The starting design was a nanobody, modelled against a 2Fe-2S ferredoxin-type domain-containing protein.

Target sequence: MPAFPVLVQPSGLRFEADADSTLLAAAQAAGIKLPSSCRNGTCRACMCLMLEGEIAYRIEWPGLSRDEKEEGWILPCVAQARSPLEIQSLQAAPLEPAPPAPPRPLTGARR

Starting design: QVQLQESGGGLVQAGGSLRLSCAASGSTSRIRNAGWYRQAPGKQRELVAHSINDGNLNYADSVKGRFTISRDNAKNTVYLQMNSLKPEDTAVYYCNANLVLSENLLRVYWGQGTQVTVSS

Here is the predicted structure of the unmutated complex.
């Protein structure tokens, strides 16, 4: 599957999204936080502006009006890249590192 | 086949005016988010004017007060009125627009460009 570069303005953050992933999931996998809440395309918390490229939605009825789509708004939580993209997300930032996980016992020893 | 086409470029004397047009064909999508950009030889493409619907206008500092972006919804056309033209405005001018191709498919399109040349 092709992976497409995604540039996030104004931060300049970059990640890659393959055609099977949502933009939100791909950003998270690359350590980038994008706004999200419901993650199913209904609450519009992930809404951002597409400045360049092409996307397709993985759901039939994304929670944007025709007017909002024509204005360039997209929902990264349900949008999949079809080309290199440039998006505007004012709140995008590197994810904060999670606290270190507790050590796990090594379990691969045979008894 | 969806296309954006610029028109209205040409040669004009300094201090003159031109109006550029950008029209979409092959699509039922209205132009609501459109921008004008320009690129002079040896320089990077730069934003000139951008509009989202009627109320979110943004202009480059170098063109404020001289250039006006506008839209005719009946013709599905975006305009750039360029007044008080200067030789430094010489460039190829491009439009872009967000278009809705289907319920689930959105794309930004670019025109092929129109040359504007302003003589001293």
């Amino acid at each position: 599957m092709p992976a497409f570069p995604v540039l996030v303005q104004p931060s300049g953050l970059r990640f890659e999204a393959d055609a099977d992933s949502t933009l939100l999931a791909a950003a998270q996998a690359a350590g980038i936080k994008l706004p999200s809440s419901c993650r199913n395309g209904t609450c519009r918390a992930c809404m951002c502006l597409m400045l360049e490229g092409e996307i397709a939605y993985r759901i039939e009825w994304p929670g944007l009006s025709r007017d909002e789509k024509e204005e360039g708004w997209i929902l990264p939580c349900v949008a999949q890249a079809r080309s290199p993209l440039e998006i505007q997300s004012l709140q995008a930032a590197p994810l904060e590192p999670a606290p270190p996980a507790p050590p796990r016992p090594l379990t691969g020893a045979r008894r | 086949q969806v296309q954006l086409q610029e028109s209205g470029g040409g040669l004009v004397q300094a201090g003159g005016s031109l109006r550029l047009s950008c029209a979409a064909s092959g699509s039922t999508s209205r132009i609501r988010n459109a921008g004008w950009y320009r690129q002079a030889p040896g320089k990077q493409r730069e934003l000139v004017a951008h509009s989202i619907n009627d109320g979110n206008l943004n202009y480059a500092d170098s063109v404020k007060g001289r250039f006006t972006i506008s839209r005719d919804n009946a013709k599905n056309t975006v305009y750039l009125q360029m007044n008080s033209l200067k030789p430094e405005d010489t460039a190829v001018y491009y439009c872009n627009a967000n278009l809705v191709l289907s319920e689930n498919l959105l794309r930004v399109y670019w025109g092929q460009g129109t040359q504007v040349t302003v003589s001293s």

Residues are numbered sequentially along each chain, not by an antibody scheme. The nanobody's CDR1 and CDR2 gathered around an acidic target helix bearing Asp67, Glu70 and Glu71. CDR3 reached across that helix and paired its backbone with the target's Gly53, Ile55 and Tyr57, while framework Trp110 met target Glu52. All structures and binding outcomes here are computational estimates, and none has been measured.

Round 1 changed Arg32 to Gly in CDR1 and Val108 to Ile in CDR3, giving a far poorer predicted binder. Arg32 had formed salt bridges with target Asp67 and Glu70, and Val108 had packed against target Met50 and Glu52. The variant had no reliable placement. Losing a positive charge beside the acidic helix was a plausible cause, though the two replacements were not separated.

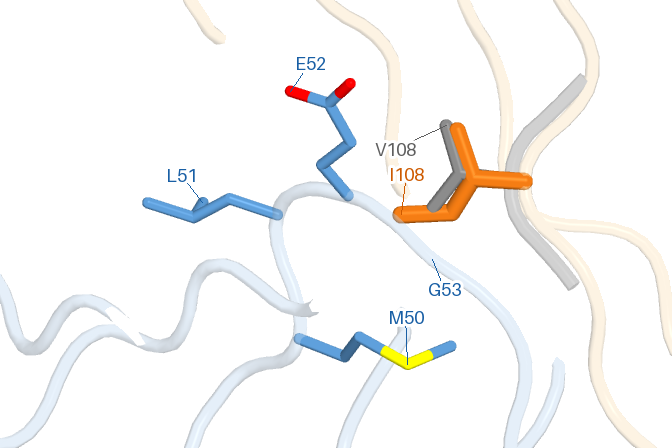
Val108 to Ile near target Met50, Glu52 and Gly53, with the old side chain gray, the new one orange and target residues blue. The close-ups each come from a single predicted structure, whose polar contacts are dashed; only those that persist from model to model count as bonds in the text.

Round 2 changed Arg30 to Ala in CDR1 and Leu106 to Gln in CDR3. The result was a better predicted binder. Ala30 gave up salt bridges to target Asp67 and Glu70 but kept the backbone hydrogen bond to Glu70. Gln106 retained leucine's packing on target Ile55 and Lys69 and added hydrogen bonds to Tyr57 and the backbones of Lys69 and Trp73. Its amide probably satisfied polar groups that leucine could not. Both replacements entered the working design.

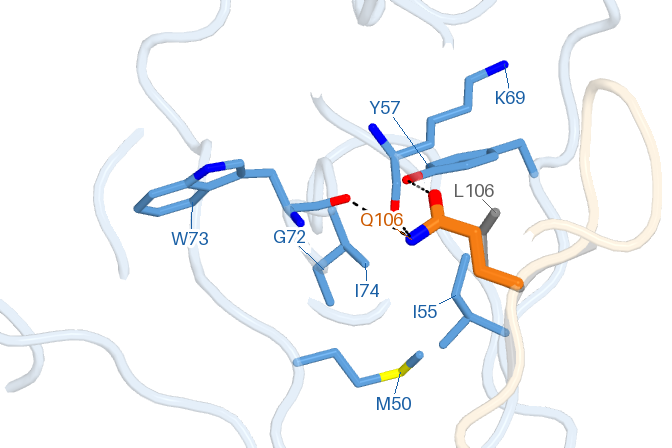
Leu106 to Gln among target Ile55, Tyr57, Lys69 and Trp73.

In round 3, Ile52 to Phe in CDR2 and Asn98 to Asp in CDR3 made a much poorer predicted binder. Ile52 had rested on target Leu49 and Glu71, and Asn98 had hydrogen-bonded to the backbone of target Lys69 and Glu70. No dependable pose emerged. The ring may have crowded its site, or aspartate may have been repelled by nearby carbonyls and glutamates.

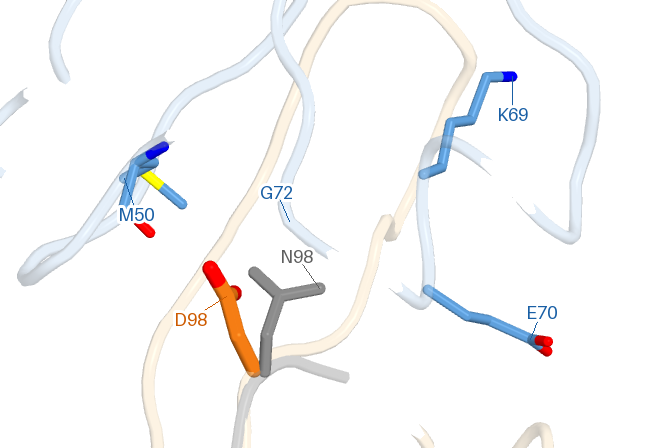
Asn98 to Asp, laid onto the earlier pose, near target Met50, Lys69, Glu70 and Gly72.

Round 4 tried Thr28 to Arg in CDR1 with Asn98 to Ala, and predicted binding was essentially unchanged. Either residue at 28 only grazed target Arg66. Ala98 lost the asparagine's hydrogen bonds and lay lightly against target Glu70 and Gly72, suggesting that those bonds were dispensable. Neither replacement was kept.

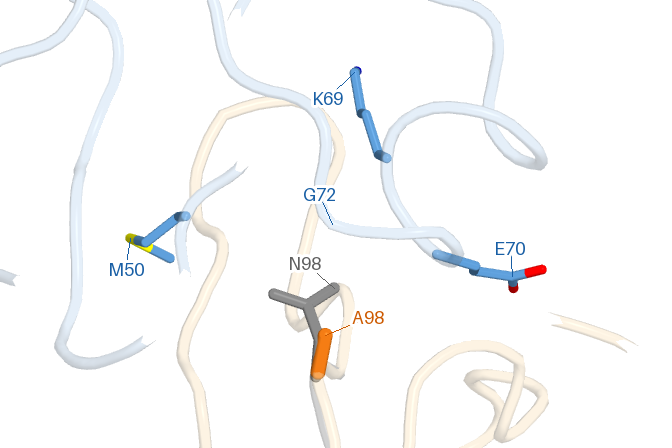
Asn98 to Ala beside target Lys69, Glu70 and Gly72.

Round 5 paired Ser29 to Arg in CDR1 with Gln106 to Asn, producing a far poorer predicted binder that could not be placed with certainty. Ser29 had only brushed target Arg66 and Glu70. Asparagine, one carbon shorter than glutamine, may have fallen short of its partners, while Arg29 could have met repulsion from target Arg66.

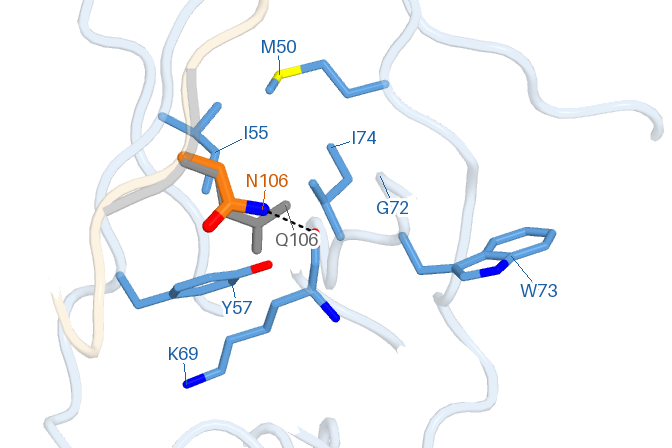
Gln106 to Asn among target Ile55, Tyr57, Lys69 and Trp73.

Round 6 changed Asn104 to Ile and Leu105 to Ile, both in CDR3, and this was a better predicted binder. Ile104 kept the backbone bond and packing with target Tyr57 and added packing on Glu60. Ile105 stayed on target Glu54 but left Ala56. Binder Val100 and Gln106 also regained packing on target Arg66 and Tyr57, respectively. Beta-branched residues favor extended backbones, which may have steadied the pairing with the target strand. The working design took both.

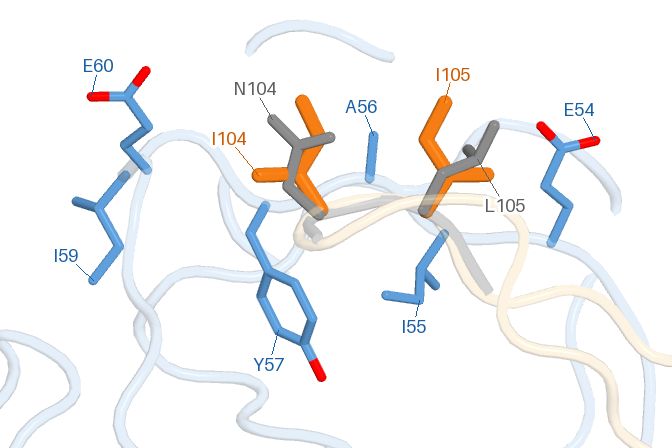
Asn104 to Ile and Leu105 to Ile along target Glu54, Ala56, Tyr57 and Glu60.

With Asn53 to Thr in CDR2 and Arg107 to Asn in CDR3, round 7 yielded a much poorer predicted binder. Thr53 still touched target Glu71 but lost the hydrogen bond, and Asn107 still touched target Glu54 but lost the salt bridge. Packing alone apparently did not satisfy these carboxylates. The working design stood.

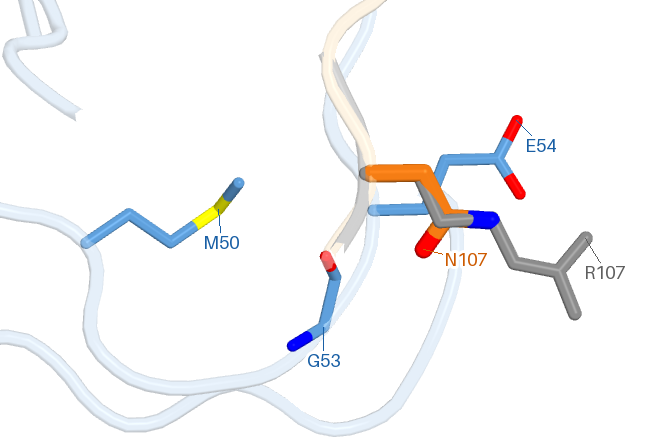
Arg107 to Asn beside target Gly53 and Glu54.

Round 8 changed Arg32 to Asp and, in CDR3, Glu103 to Tyr. Predicted binding was far poorer. Asp32 traded two salt bridges for a negative charge close to target Glu70. Tyr103 kept the packing on target Trp61 and the backbone bond to Lys69, but lost the salt bridge to that lysine. Both replacements removed charge complementarity, the likely cause.

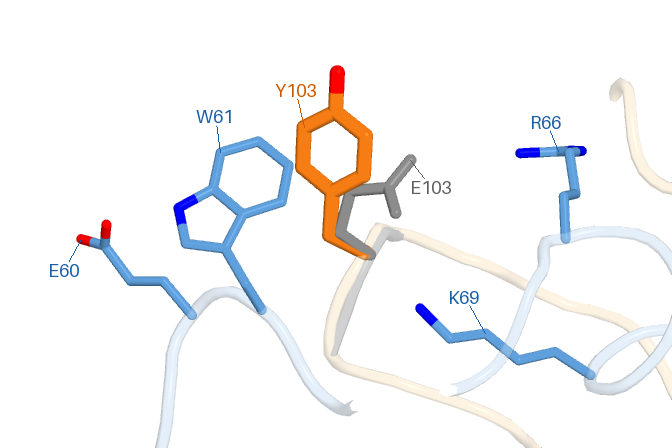
Glu103 to Tyr near target Trp61, Arg66 and Lys69.

In round 9, Ala30 to Arg and Val100 to Trp in CDR3 gave a poorer predicted binder. Arg30 did not recover its original salt bridges, instead losing the backbone bond to target Glu70 and approaching the like-charged Arg66. Valine had packed on target Arg66, Lys69 and Glu70, whereas tryptophan turned toward Tyr57 and Lys69. Its bulk may have shifted the fit against the helix.

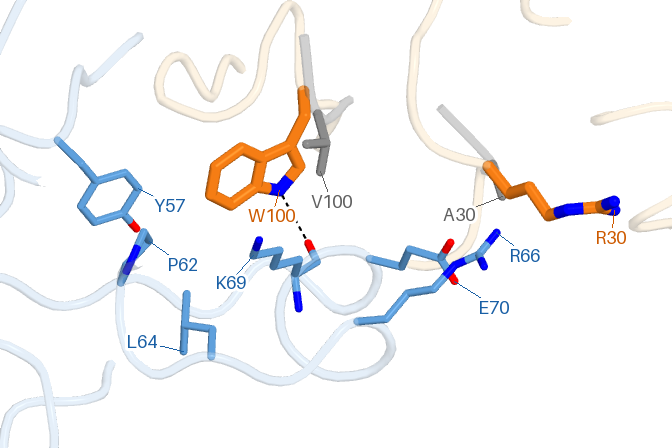
Val100 to Trp and Ala30 to Arg around target Tyr57, Arg66, Lys69 and Glu70.

Round 10 combined Asn98 to Asp with Arg107 to Leu. It was a far poorer predicted binder, with no trustworthy pose. Leucine could not preserve the salt bridge to target Glu54, and aspartate again brought negative charge toward the acidic helix. Since alanine had been tolerated at 98, any harm there probably came from the charge.

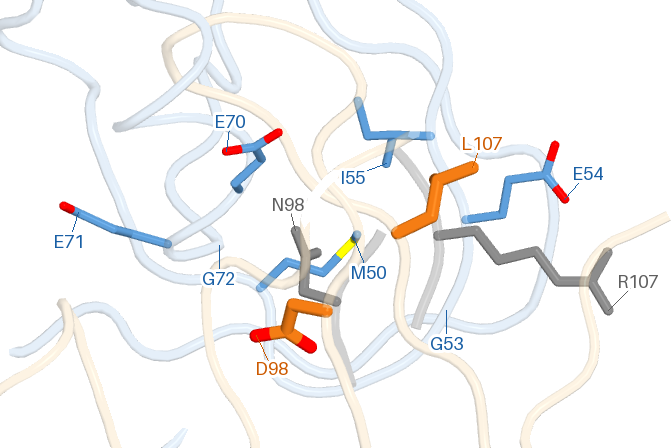
Asn98 to Asp and Arg107 to Leu, laid onto the earlier pose, near target Glu54, Glu70 and Glu71.

Round 11 changed Ser29 to Asp and Ile104 to Lys, again making a much poorer predicted binder. Asp29 held no lasting contact, and neighboring Ala30 lost its bond to target Glu70. Lys104 kept the backbone bond to target Tyr57 but no longer packed on it, and touched Glu60 without forming a salt bridge. Both loops may have loosened.

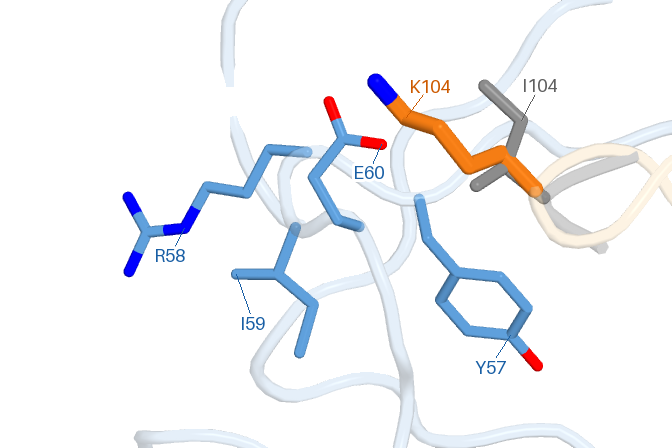
Ile104 to Lys beside target Tyr57 and Glu60.

Arg32 to Gly and Gln106 to Leu, in round 12, gave a far poorer predicted binder. Gly32 made only faint contact with target Glu70 and Glu71, and the salt bridges were gone. Leu106 preserved the packing but lost the hydrogen bonds to target Tyr57, Lys69 and Trp73. Two polar anchors disappeared together, so their shares of the loss were unclear.

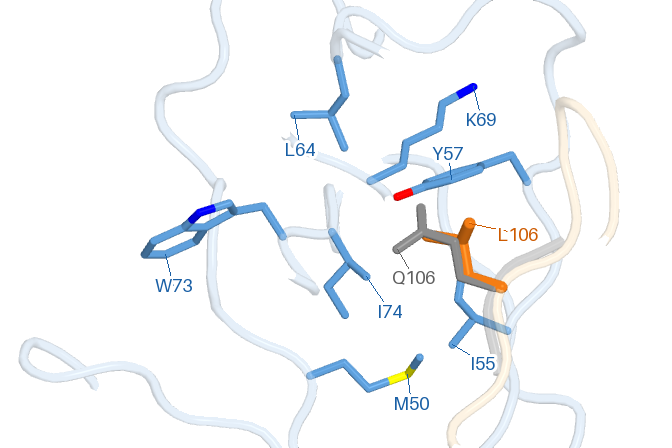
Gln106 to Leu among target Ile55, Tyr57, Lys69 and Trp73.

Round 13 changed Ala30 to Glu and Val100 to His, and the variant was a poorer predicted binder. Glu30 kept the backbone bond to target Glu70 but placed a like charge beside it. His100 packed on the same helix residues as valine. Repulsion was one plausible cause, and histidine's size another.

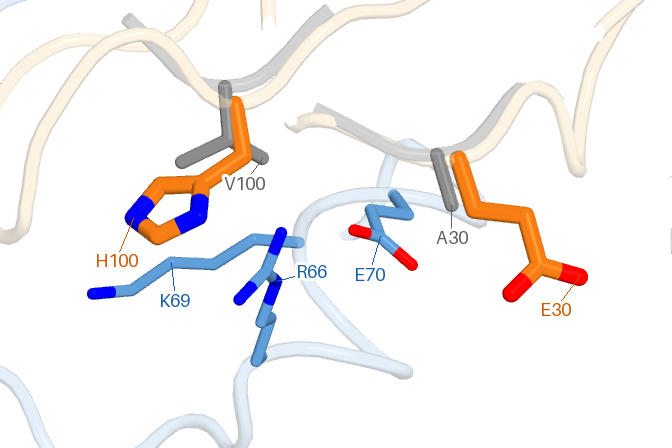
Val100 to His and Ala30 to Glu near target Arg66, Lys69 and Glu70.

Round 14 introduced Ala30 to Tyr and Val100 to Phe. A much poorer predicted binder resulted. Both positions kept their contacts, and binder Glu103 even gained a salt bridge to target Arg66, although Asn98 lost its hydrogen bonds to the helix. The contacts did not explain so large a drop.

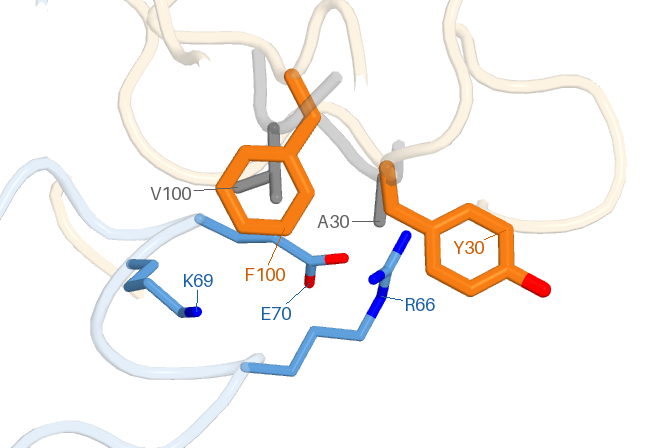
Val100 to Phe and Ala30 to Tyr near target Arg66, Lys69 and Glu70.

In round 15, Ala30 to Asn with Asn98 to Tyr made a poorer predicted binder. Asn30 added packing on target Glu70. Tyr98 exchanged hydrogen bonds for packing on target Met50 and Lys69, while binder Val100 lost touch with target Arg66. The ring may have been too large to sit there without disturbing its neighbors.

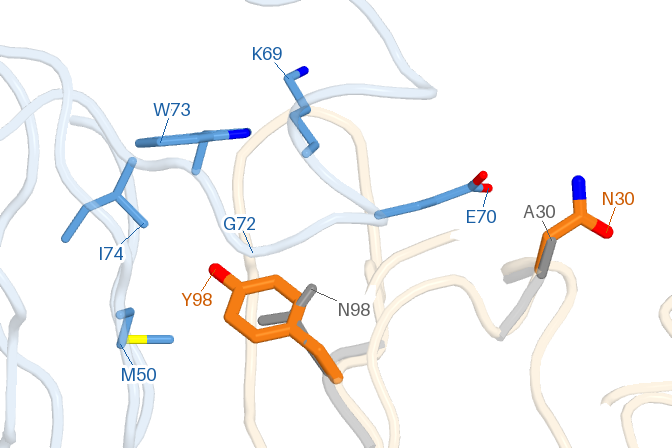
Asn98 to Tyr and Ala30 to Asn around target Met50, Lys69, Glu70 and Gly72.

Round 16 changed Ser29 to Asn and Val100 to Leu, and predicted binding was poorer. Asn29 packed on target Glu70, and Leu100 kept valine's partners. Binder Glu103 gained a salt bridge to target Arg66 but left Trp61, and Asn98 lost its bonds to the helix. As with the other larger residues at 100, this hinted at limited room.

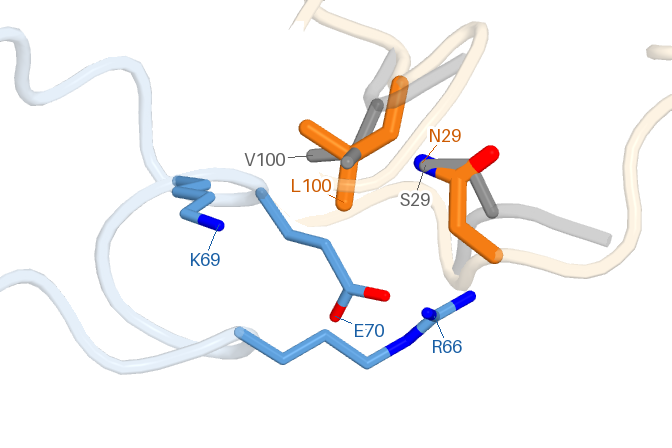
Val100 to Leu and Ser29 to Asn near target Arg66, Lys69 and Glu70.

Round 17 changed Ile104 to Phe and Gln106 to Phe, giving a far poorer predicted binder whose placement was uncertain. Both original residues had packed on target Tyr57. Two rings may have crowded it, and Phe106 could not supply glutamine's side-chain hydrogen bonds.

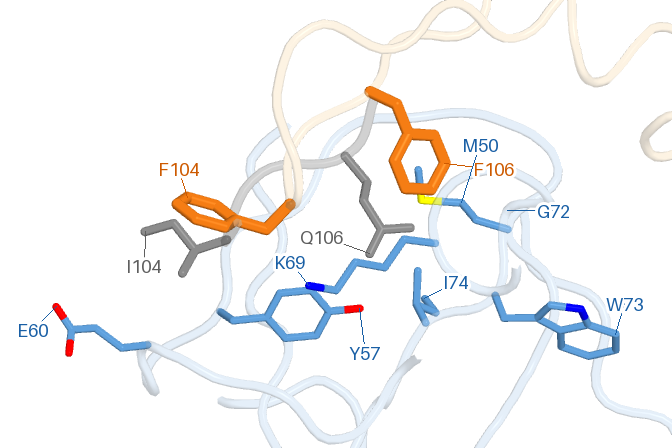
Gln106 to Phe and Ile104 to Phe around target Tyr57, Glu60, Lys69 and Trp73.

Round 18 tried Arg32 to Tyr and Ile105 to Trp. This was a much poorer predicted binder. Tyr32 packed on target Glu70 and Glu71 but formed no salt bridges. Trp105 extended its packing from target Glu54 to Ala56 and Arg82, which apparently could not offset the lost charge.

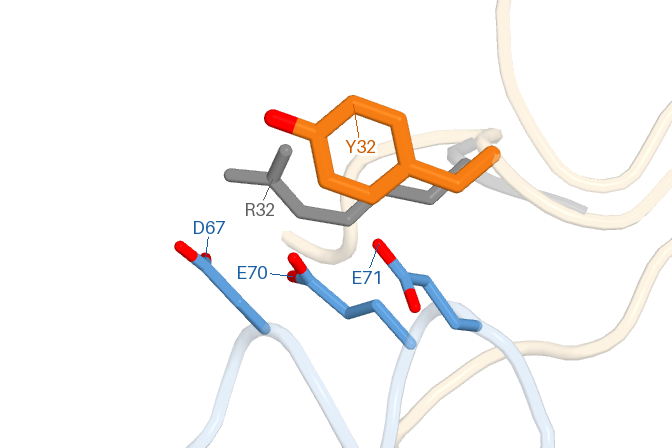
Arg32 to Tyr facing target Asp67, Glu70 and Glu71.

The best overall was the working design from round 6, a better predicted binder than the start, with a confidently modelled interface. It carried Arg30 to Ala, Asn104 to Ile, Leu105 to Ile and Leu106 to Gln.

Final design: QVQLQESGGGLVQAGGSLRLSCAASGSTSAIRNAGWYRQAPGKQRELVAHSINDGNLNYADSVKGRFTISRDNAKNTVYLQMNSLKPEDTAVYYCNANLVLSEIIQRVYWGQGTQVTVSS

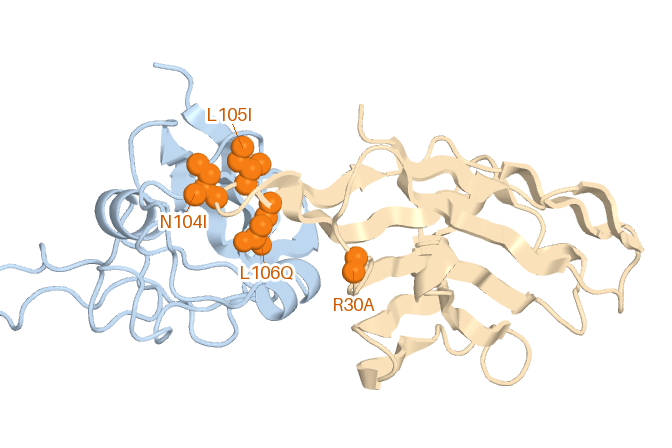
The final complex, with the target pale blue, the binder pale orange and side chains that differ from the start as orange spheres.

Replacements always came in pairs, so preferences at single positions remained inferences. The predictions favored charge matching: binder Arg32 against target Asp67 and Glu70, Arg107 against Glu54, and Glu103 against Lys69, with Asn53 hydrogen-bonding to Glu71. Every variant lacking Arg32 or Arg107 was a far poorer predicted binder. They also favored CDR3 backbone pairing with the target strand, isoleucines at binder positions 104 and 105, and a glutamine at 106 long enough to bond with target Tyr57 and the Lys69 and Trp73 backbones. Compact residues suited binder positions 29, 30 and 100, and either asparagine or alanine served at 98. The predictions argued against acidic side chains at 29, 30, 32 and 98, near the acidic helix, and against new aromatic rings in the contacting loops, even where these added packing.